Scientist: The target is a putative transcriptional regulator from Eubacteriales.

Target sequence: MNLPLLIQIRAETGLTQKDMAQKLNYKNKASYCLIENGKTKVTIDLALKIKNILKLNEDDFNKIFFEN

Starting nanobody sequence: EVQLLESGGGEVQPGGSLRLSCAASGSAPSLHTMSWYRQAPGKQREWVSTIIIKGNLVYAESVKGRFTISRDNAKNTLYLQMSSLRAEDTAVYYCARRKDGDRWYSSEGYYWGQGTLVTVKP

Predicted complex (target, then binder):
């Protein structure tokens, strides 16, 4: 998983970690922070939710979650 | 249409400091997410730092703790304070603003400045 690219695209989308947590229906930003720190397994369902929130195209989606 | 103009580049010794400025003009609102990128000779342009519209600061790992992004919304100016500079920081530095609702996976999805050269002597 390309965490640096995820962090870059989230930041450039203008969303904080707290915003991501809210959009993912988490109680606090700490749950999303664990994803960006590589501490959480990212299921396909979670990857698709993040894709939708960040409006990732297919190339960026594959680069973040599946290429490597 | 947004126009971006970088300044403050120059030649420094290792361990030195520089402050880059990026003046924004045109029809841009004063509160926007803005970024710094850099491109070393023969390399791809790489992301350095972003200031999110809500004021949150995000850095690439390679510059974390050495670079500080900031902005003055009254002046529509973005800053990059660089310290503890190393030879690998030598690059043309660009400020960038993502176009609203557009693609960010290509350079065409951003407004770019002309760049300012930072040279850290070996």
């Amino acid at each position: 998983m390309n965490l640096p690219l995820l962090i870059q695209i989230r930041a450039e989308t203008g969303l904080t970690q707290k915003d991501m947590a809210q959009k993912l229906n988490y109680k606090n930003k700490a749950s999303y922070c664990l994803i960006e720190n590589g501490k959480t397994k990212v299921t396909i369902d979670l990857a698709l939710k993040i894709k939708n929130i960040l409006k990732l195209n297919e190339d960026d989606f594959n680069k973040i979650f599946f290429e490597n | 249409e947004v126009q971006l103009l970088e300044s403050g580049g120059g030649e420094v010794q290792p361990g030195g400091s520089l402050r880059l400025s990026c003046a924004a003009s045109g029809s841009a609102p004063s509160l926007h997410t803005m970024s710094w990128y850099r491109q070393a000779p023969g390399k791809q342009r790489e992301w350095v730092s972003t200031i999110i519209i809500k004021g949150n600061l995000v850095y690439a790992e390679s510059v974390k703790g050495r670079f500080t992004i900031s902005r003055d919304n009254a002046k529509n100016t973005l800053y990059l304070q660089m310290s503890s500079l190393r030879a690998e920081d030598t690059a043309v530095y660009y400020c960038a603003r993502r176009k609203d609702g557009d693609r960010w996976y290509s350079s065409e999805g951003y407004y770019w400045g002309q760049g300012t050269l930072v040279t850290v002597k070996p």

Colleague: Nothing here is measured; all structures and effects on binding are a model's predictions.

Scientist: What do the binder mutations T33N and W104S do to affinity for the target?

Colleague: They raise predicted affinity, and this mutant becomes the incumbent. In CDR1, T33 rests against target E12 and G14, whereas N33 only brushes the stretch from A11 to G14. In CDR3, W104 leans on target L54 and K55, while S104 just grazes target N57. Elsewhere, binder W47 gains packing against target I7, and binder Y105 meets target I9 and hydrogen-bonds to T13. Removing the bulky tryptophan may let its neighbour settle, but neither mutation can take sole credit.

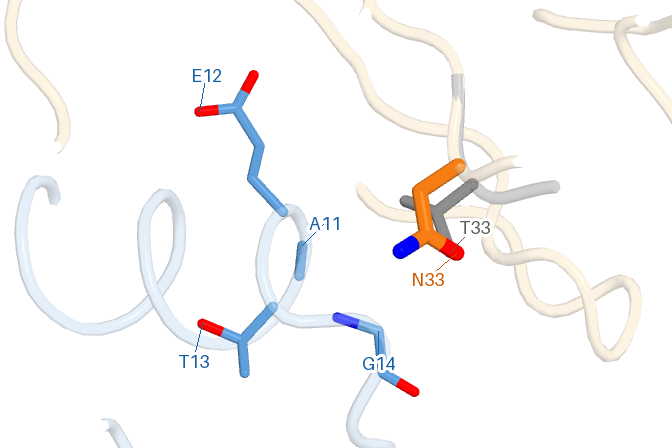
T33N beside target A11, E12, T13 and G14, with the old side chain gray, the new one orange and target residues blue. The close-ups each come from a single predicted structure, whose polar contacts are dashed; the text follows the consensus of the predictions, so the two can differ.

Scientist: Does N33Q with T50A improve recognition of the target?

Colleague: No, predicted recognition worsens greatly. The longer Q33 finds no stable contact, and A50 in CDR2 keeps threonine's contact with target E12 but not with A11. The binder shifts: its W47 leaves target I7 for A11 and E12, and its Y37 loses hold of E12. Either mutation could drive that rearrangement.

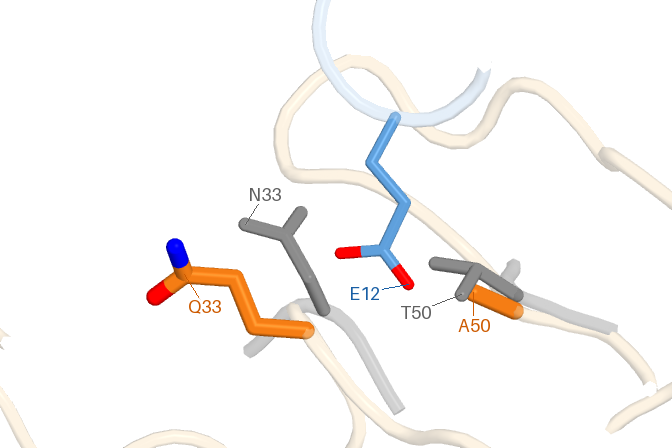
T50A and N33Q near target E12, with the old binder laid onto the new pose.

Scientist: What happens to binding in the K54Y mutant?

Colleague: It is predicted to fall sharply. K54 in CDR2 forms a salt bridge with target D19, while the neutral tyrosine has no lasting partner. Losing the charge pair is a plausible cause, though the ring may also suit this loop poorly.

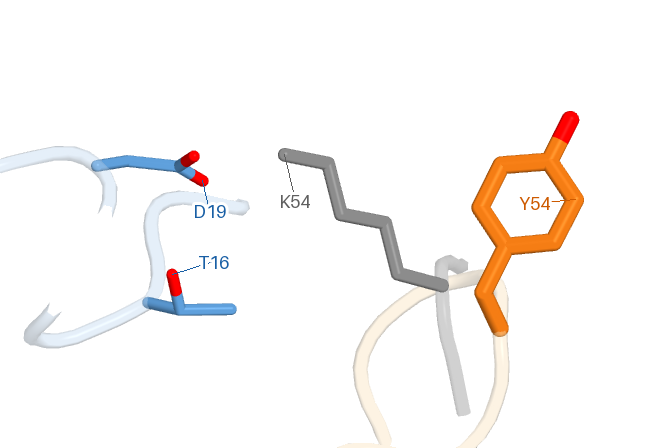
K54Y with target T16 and D19.

Scientist: Would you keep or drop the mutant with R98Y and Y110N?

Colleague: Drop it; modelled binding suffers. Both original CDR3 residues lie against target E12, and Y110 also hydrogen-bonds to it. The new Y98 supplies packing and a hydrogen bond there, but N110 disengages. Binder S35 and Y37 also lose their hydrogen bonds to target E12 and Q8, respectively, so the relocated tyrosine seems an incomplete substitute.

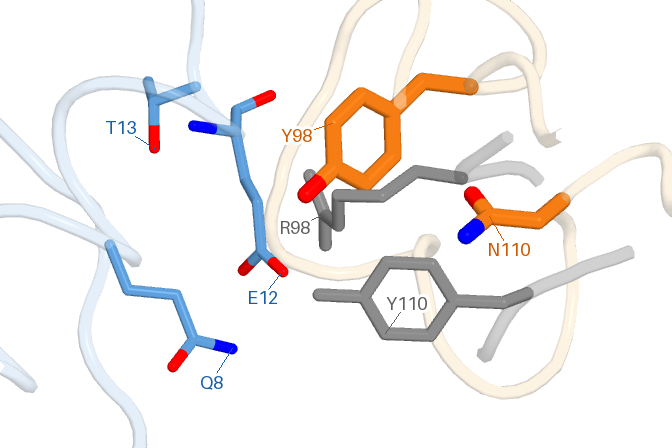
R98Y and Y110N with target Q8, E12 and T13.

Scientist: Is R98G a gain, a loss or neutral for binding?

Colleague: A large predicted loss. R98 lies against target E12, and with glycine the model cannot place the binder reliably. Arginine and tyrosine both offer a substantial side chain here, so glycine may remove support or leave CDR3 too flexible.

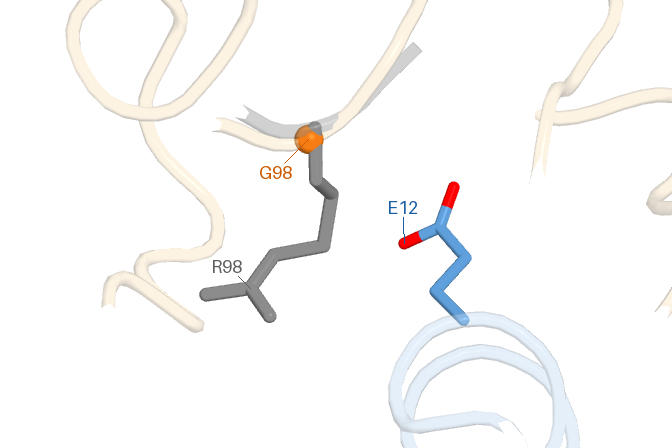
R98G with target E12.

Scientist: What does Y110N alone do to affinity?

Colleague: It greatly reduces predicted affinity. The ring and hydrogen bond that engage target E12 are gone, and no dependable binding arrangement emerges. Asparagine is polar but probably too short to do that job. The milder loss alongside R98Y suggests that a tyrosine at binder position 98 partly compensates.

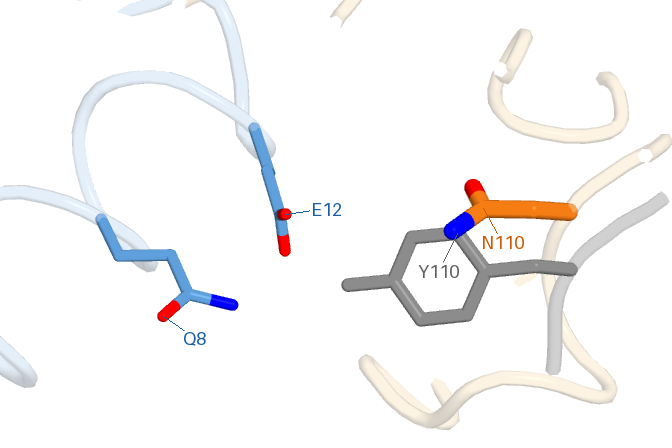
Y110N with target Q8 and E12.

Scientist: Do V58Y and S104G confer better recognition?

Colleague: No, computed recognition is much worse. Y58 in CDR2 contacts target A11 as valine does, and G104 skims target N57 and D60, little different from serine. Binder N33 gains a hydrogen bond to the target E12 backbone, but binder Y37, I52 and N56 lose packing against target E12, A11 and T16, respectively. The larger ring may displace its neighbours, although glycine could also contribute.

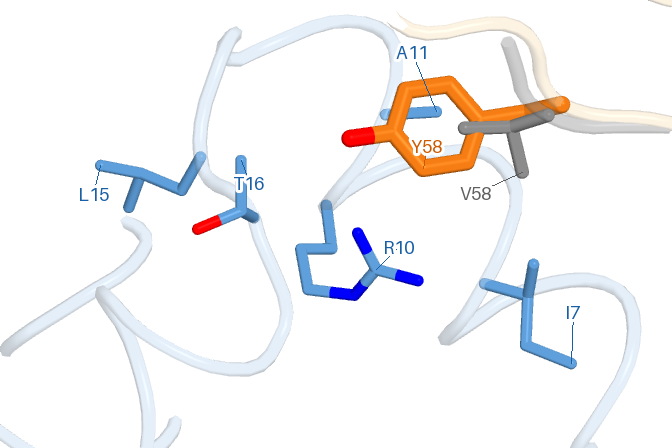
V58Y with target I7, R10, A11, L15 and T16.

Scientist: How does binding respond to N33I?

Colleague: It is expected to go down. Isoleucine sits against target E12 and G14 more fully than asparagine does, but the salt bridge from binder K54 to target D19 disappears. Extra nonpolar contact here apparently does not pay for the disturbance elsewhere.

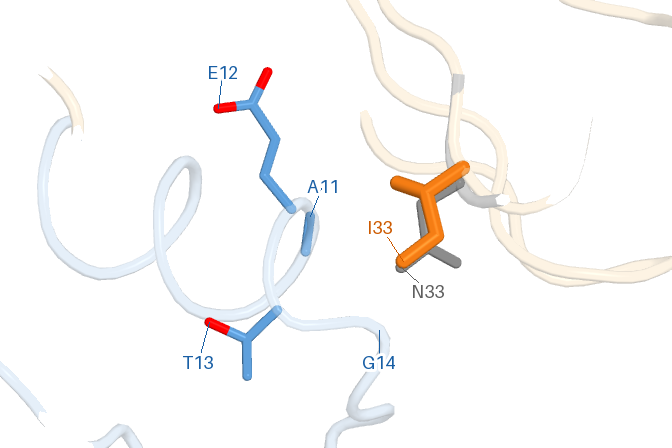
N33I with target A11, E12, T13 and G14.

Scientist: Would you keep or drop S35Y?

Colleague: Drop it; predicted binding suffers badly. S35 in CDR1 hydrogen-bonds to target E12. Tyrosine also bonds there and adds packing, but the binder moves, its Y37 losing E12 and its T50 losing target A11. New contacts, including a hydrogen bond from T50 to E12, do not rescue it. The site seems to have room for a hydroxyl only on a small side chain.

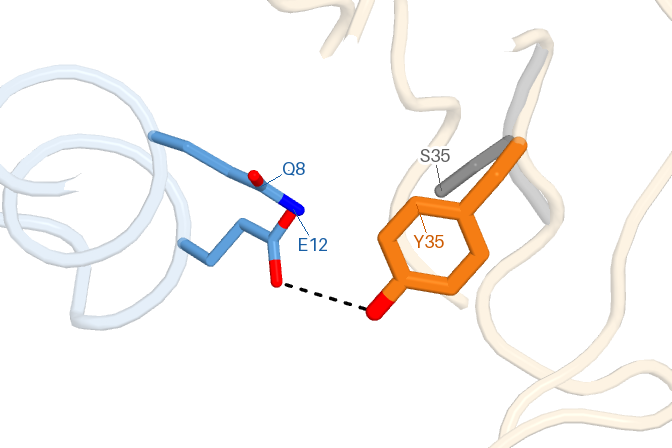
S35Y near target Q8 and E12, with the old binder laid onto the new pose.

Scientist: Label N33H with Y105T as gain, loss or neutral.

Colleague: A loss, by prediction. H33 replaces light contacts with a hydrogen bond to the target E12 backbone and packing along E12 to G14. In CDR3, however, Y105 spans target I9 and D60 and hydrogen-bonds to T13, whereas T105 retains only I9. Binder Y37 also stops packing against E12. Losing tyrosine's reach may outweigh whatever histidine adds.

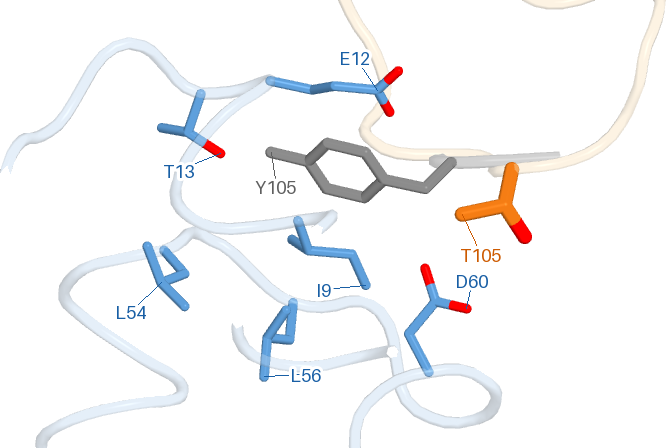
Y105T with target residues including I9, T13 and D60.

Scientist: What does Y110F do to affinity?

Colleague: It reduces modelled affinity sharply. Phenylalanine keeps the ring but lacks the hydroxyl that bonds to target E12, and it makes only glancing contact there. Binder Y37 and R98 lose their packing against that glutamate too. So small a change suggests that donating a hydrogen bond to the carboxylate helps organize the surrounding side chains.

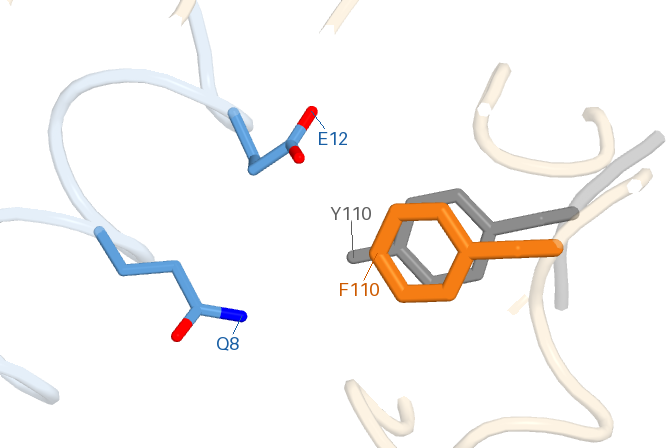
Y110F with target Q8 and E12.

Scientist: Does I52L with S104D improve recognition?

Colleague: No, predicted recognition is far poorer. In the incumbent, I52 in CDR2 covers target A11 and G14, and S104 grazes target N57. The mutant has no trustworthy placement to inspect. Leucine's different branching or aspartate's charge near target D60 might be responsible, but these effects cannot be separated.

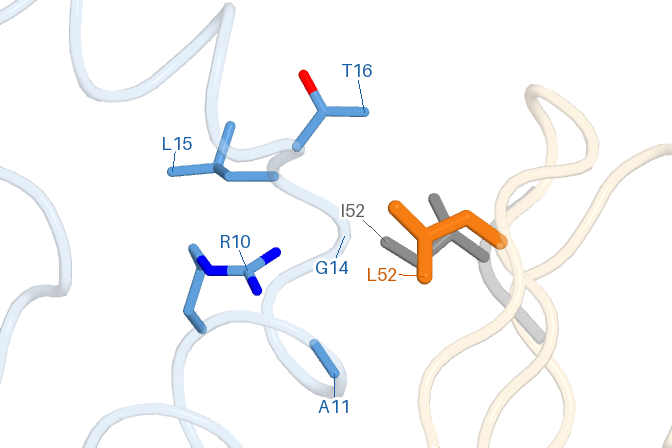
I52L with target R10, A11, G14, L15 and T16.

Scientist: What happens to binding with N56L and Y110F?

Colleague: It is predicted to drop steeply. The incumbent's N56, in CDR2, rests on target T16, and its Y110 bonds to target E12; the mutant's complex is too uncertain to describe. Y110F is very damaging by itself, so this says little about leucine at position 56.

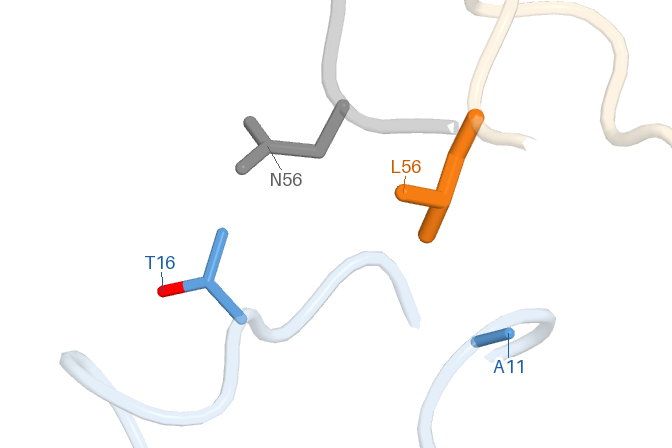
N56L with target A11 and T16.

Scientist: Keep or drop I52N with D100S?

Colleague: Drop it; computed binding weakens. N52 trades packing against target A11 and G14 for a hydrogen bond to the A11 backbone, while CDR3 position 100 has no stable contact either way. Binder N33 and K54 gain contacts with target E12 and G14, respectively, but binder Y37 and T50 lose theirs with E12. That exchange may be unfavourable, though an indirect effect of D100S remains possible.

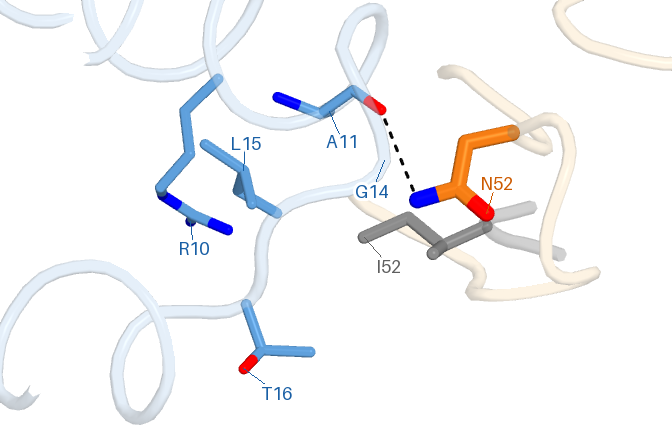
I52N with target R10, A11, G14, L15 and T16.

Scientist: How would you label I52S: gain, loss or neutral?

Colleague: A predicted gain, so it joins T33N and W104S in the incumbent. Serine gives up isoleucine's packing and only brushes target G14, while binder N33 gains a hydrogen bond to the target E12 backbone. A small residue may let the binder settle against this turn of the target. Yet binder Y37 and R98 lose packing against E12, and binder Y105 loses its bond to target T13, so the contacts explain the gain only in part.

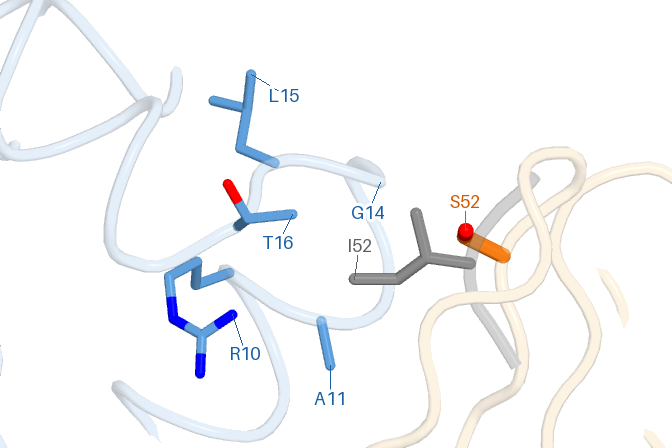
I52S with target R10, A11, G14, L15 and T16.

Scientist: What do N33L and Y105N do to affinity?

Colleague: They greatly reduce expected affinity. Leucine's side chain cannot make N33's hydrogen bond to the target E12 backbone, and asparagine lacks the ring that Y105 lays against target I9 and D60. The model finds no convincing complex, and either loss could matter.

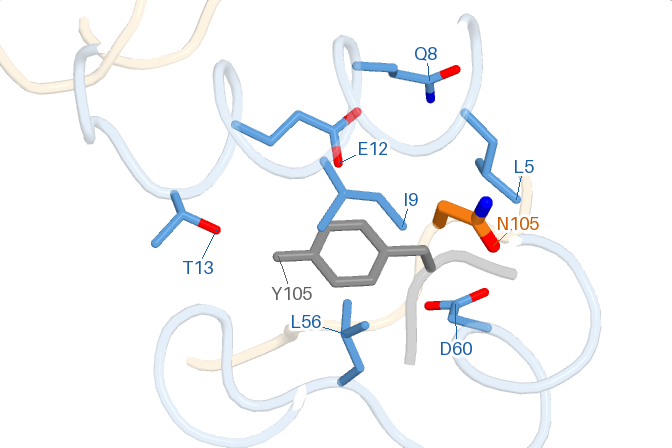
Y105N with target residues including I9, T13 and D60.

Scientist: Do S52T and D102P confer improved recognition?

Colleague: No, modelled recognition worsens markedly. T52 presses more fully against target G14 than serine does, but binder N56 loses target T16. In CDR3, P102 gives up aspartate's faint contact with target K55. These modest changes hardly explain so large a loss; threonine's added methyl or proline's backbone constraint may be at fault.

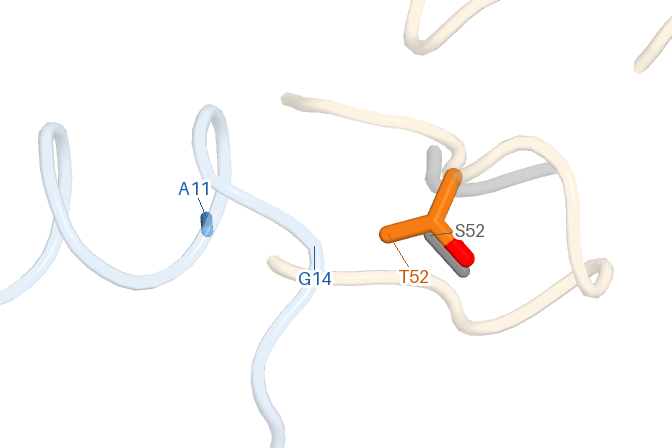
S52T with target A11 and G14.

Scientist: What happens to binding with P29I and D102N?

Colleague: It is predicted to go up, and this mutant becomes the incumbent. CDR1 position 29 has no persistent target contact before or after, and N102 loses aspartate's light touch on target K55. The gains lie elsewhere: binder R103 settles against K55, and binder Y110 adds a hydrogen bond to target Q8. Removing a proline or a negative charge may reshape the loops, but neither mutation is tested alone.

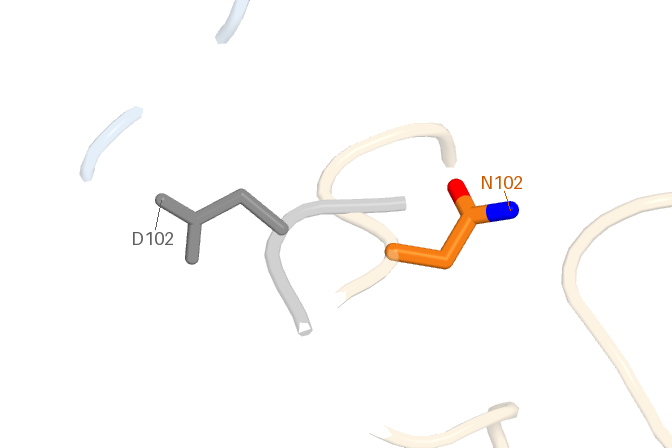
D102N with the old binder laid onto the new pose and no target residue close enough to draw.

Scientist: Which design is best overall?

Colleague: The one carrying P29I, T33N, I52S, D102N and W104S. Its predicted binding is far better than the starting design's, and its interface is modelled with confidence.

Final sequence: EVQLLESGGGEVQPGGSLRLSCAASGSAISLHNMSWYRQAPGKQREWVSTISIKGNLVYAESVKGRFTISRDNAKNTLYLQMSSLRAEDTAVYYCARRKDGNRSYSSEGYYWGQGTLVTVKP

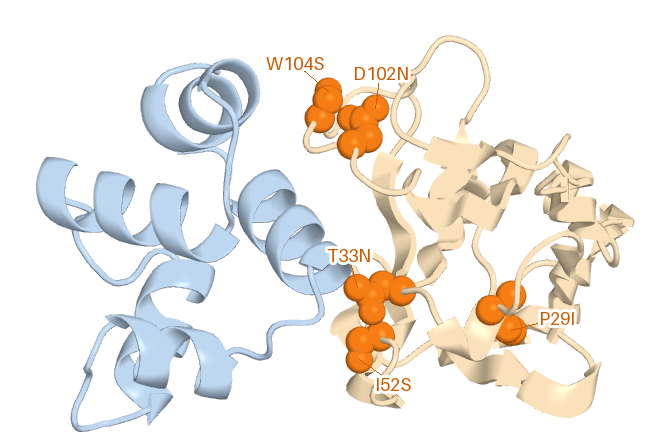
The whole final complex, with the target pale blue, the binder pale orange and side chains that differ from the start as orange spheres.

Scientist: What does this target want from a binder?

Colleague: The predictions favour hydrogen-bond donors gathered around target E12. Binder S35, Y37 and Y110 bond to that glutamate, N33 bonds to its backbone, and both tyrosines also reach target Q8. Position 35 appears to need a small donor, and position 110 needs tyrosine's hydroxyl as well as its reach.

Around that centre they favour packing: binder W47 against target I7, Q8 and A11, binder T50 and V58 against A11, and binder N56 against target T16. In CDR3, the aromatic Y105 covers target I9 and D60, and the long R103 meets target K55. Serine fares best of the residues tried at binder position 52, while the choices at 29, 33, 102 and 104 enter only in pairs, so their individual value is less certain.

The predictions disfavour tyrosine at binder position 35, isoleucine at 33, and phenylalanine or asparagine at 110. They also argue against K54Y and R98G, even though neither original residue holds a steady target contact in the final model. More contact at one position is no guarantee of better predicted binding, so judge each mutation by what its neighbours gain and lose as well.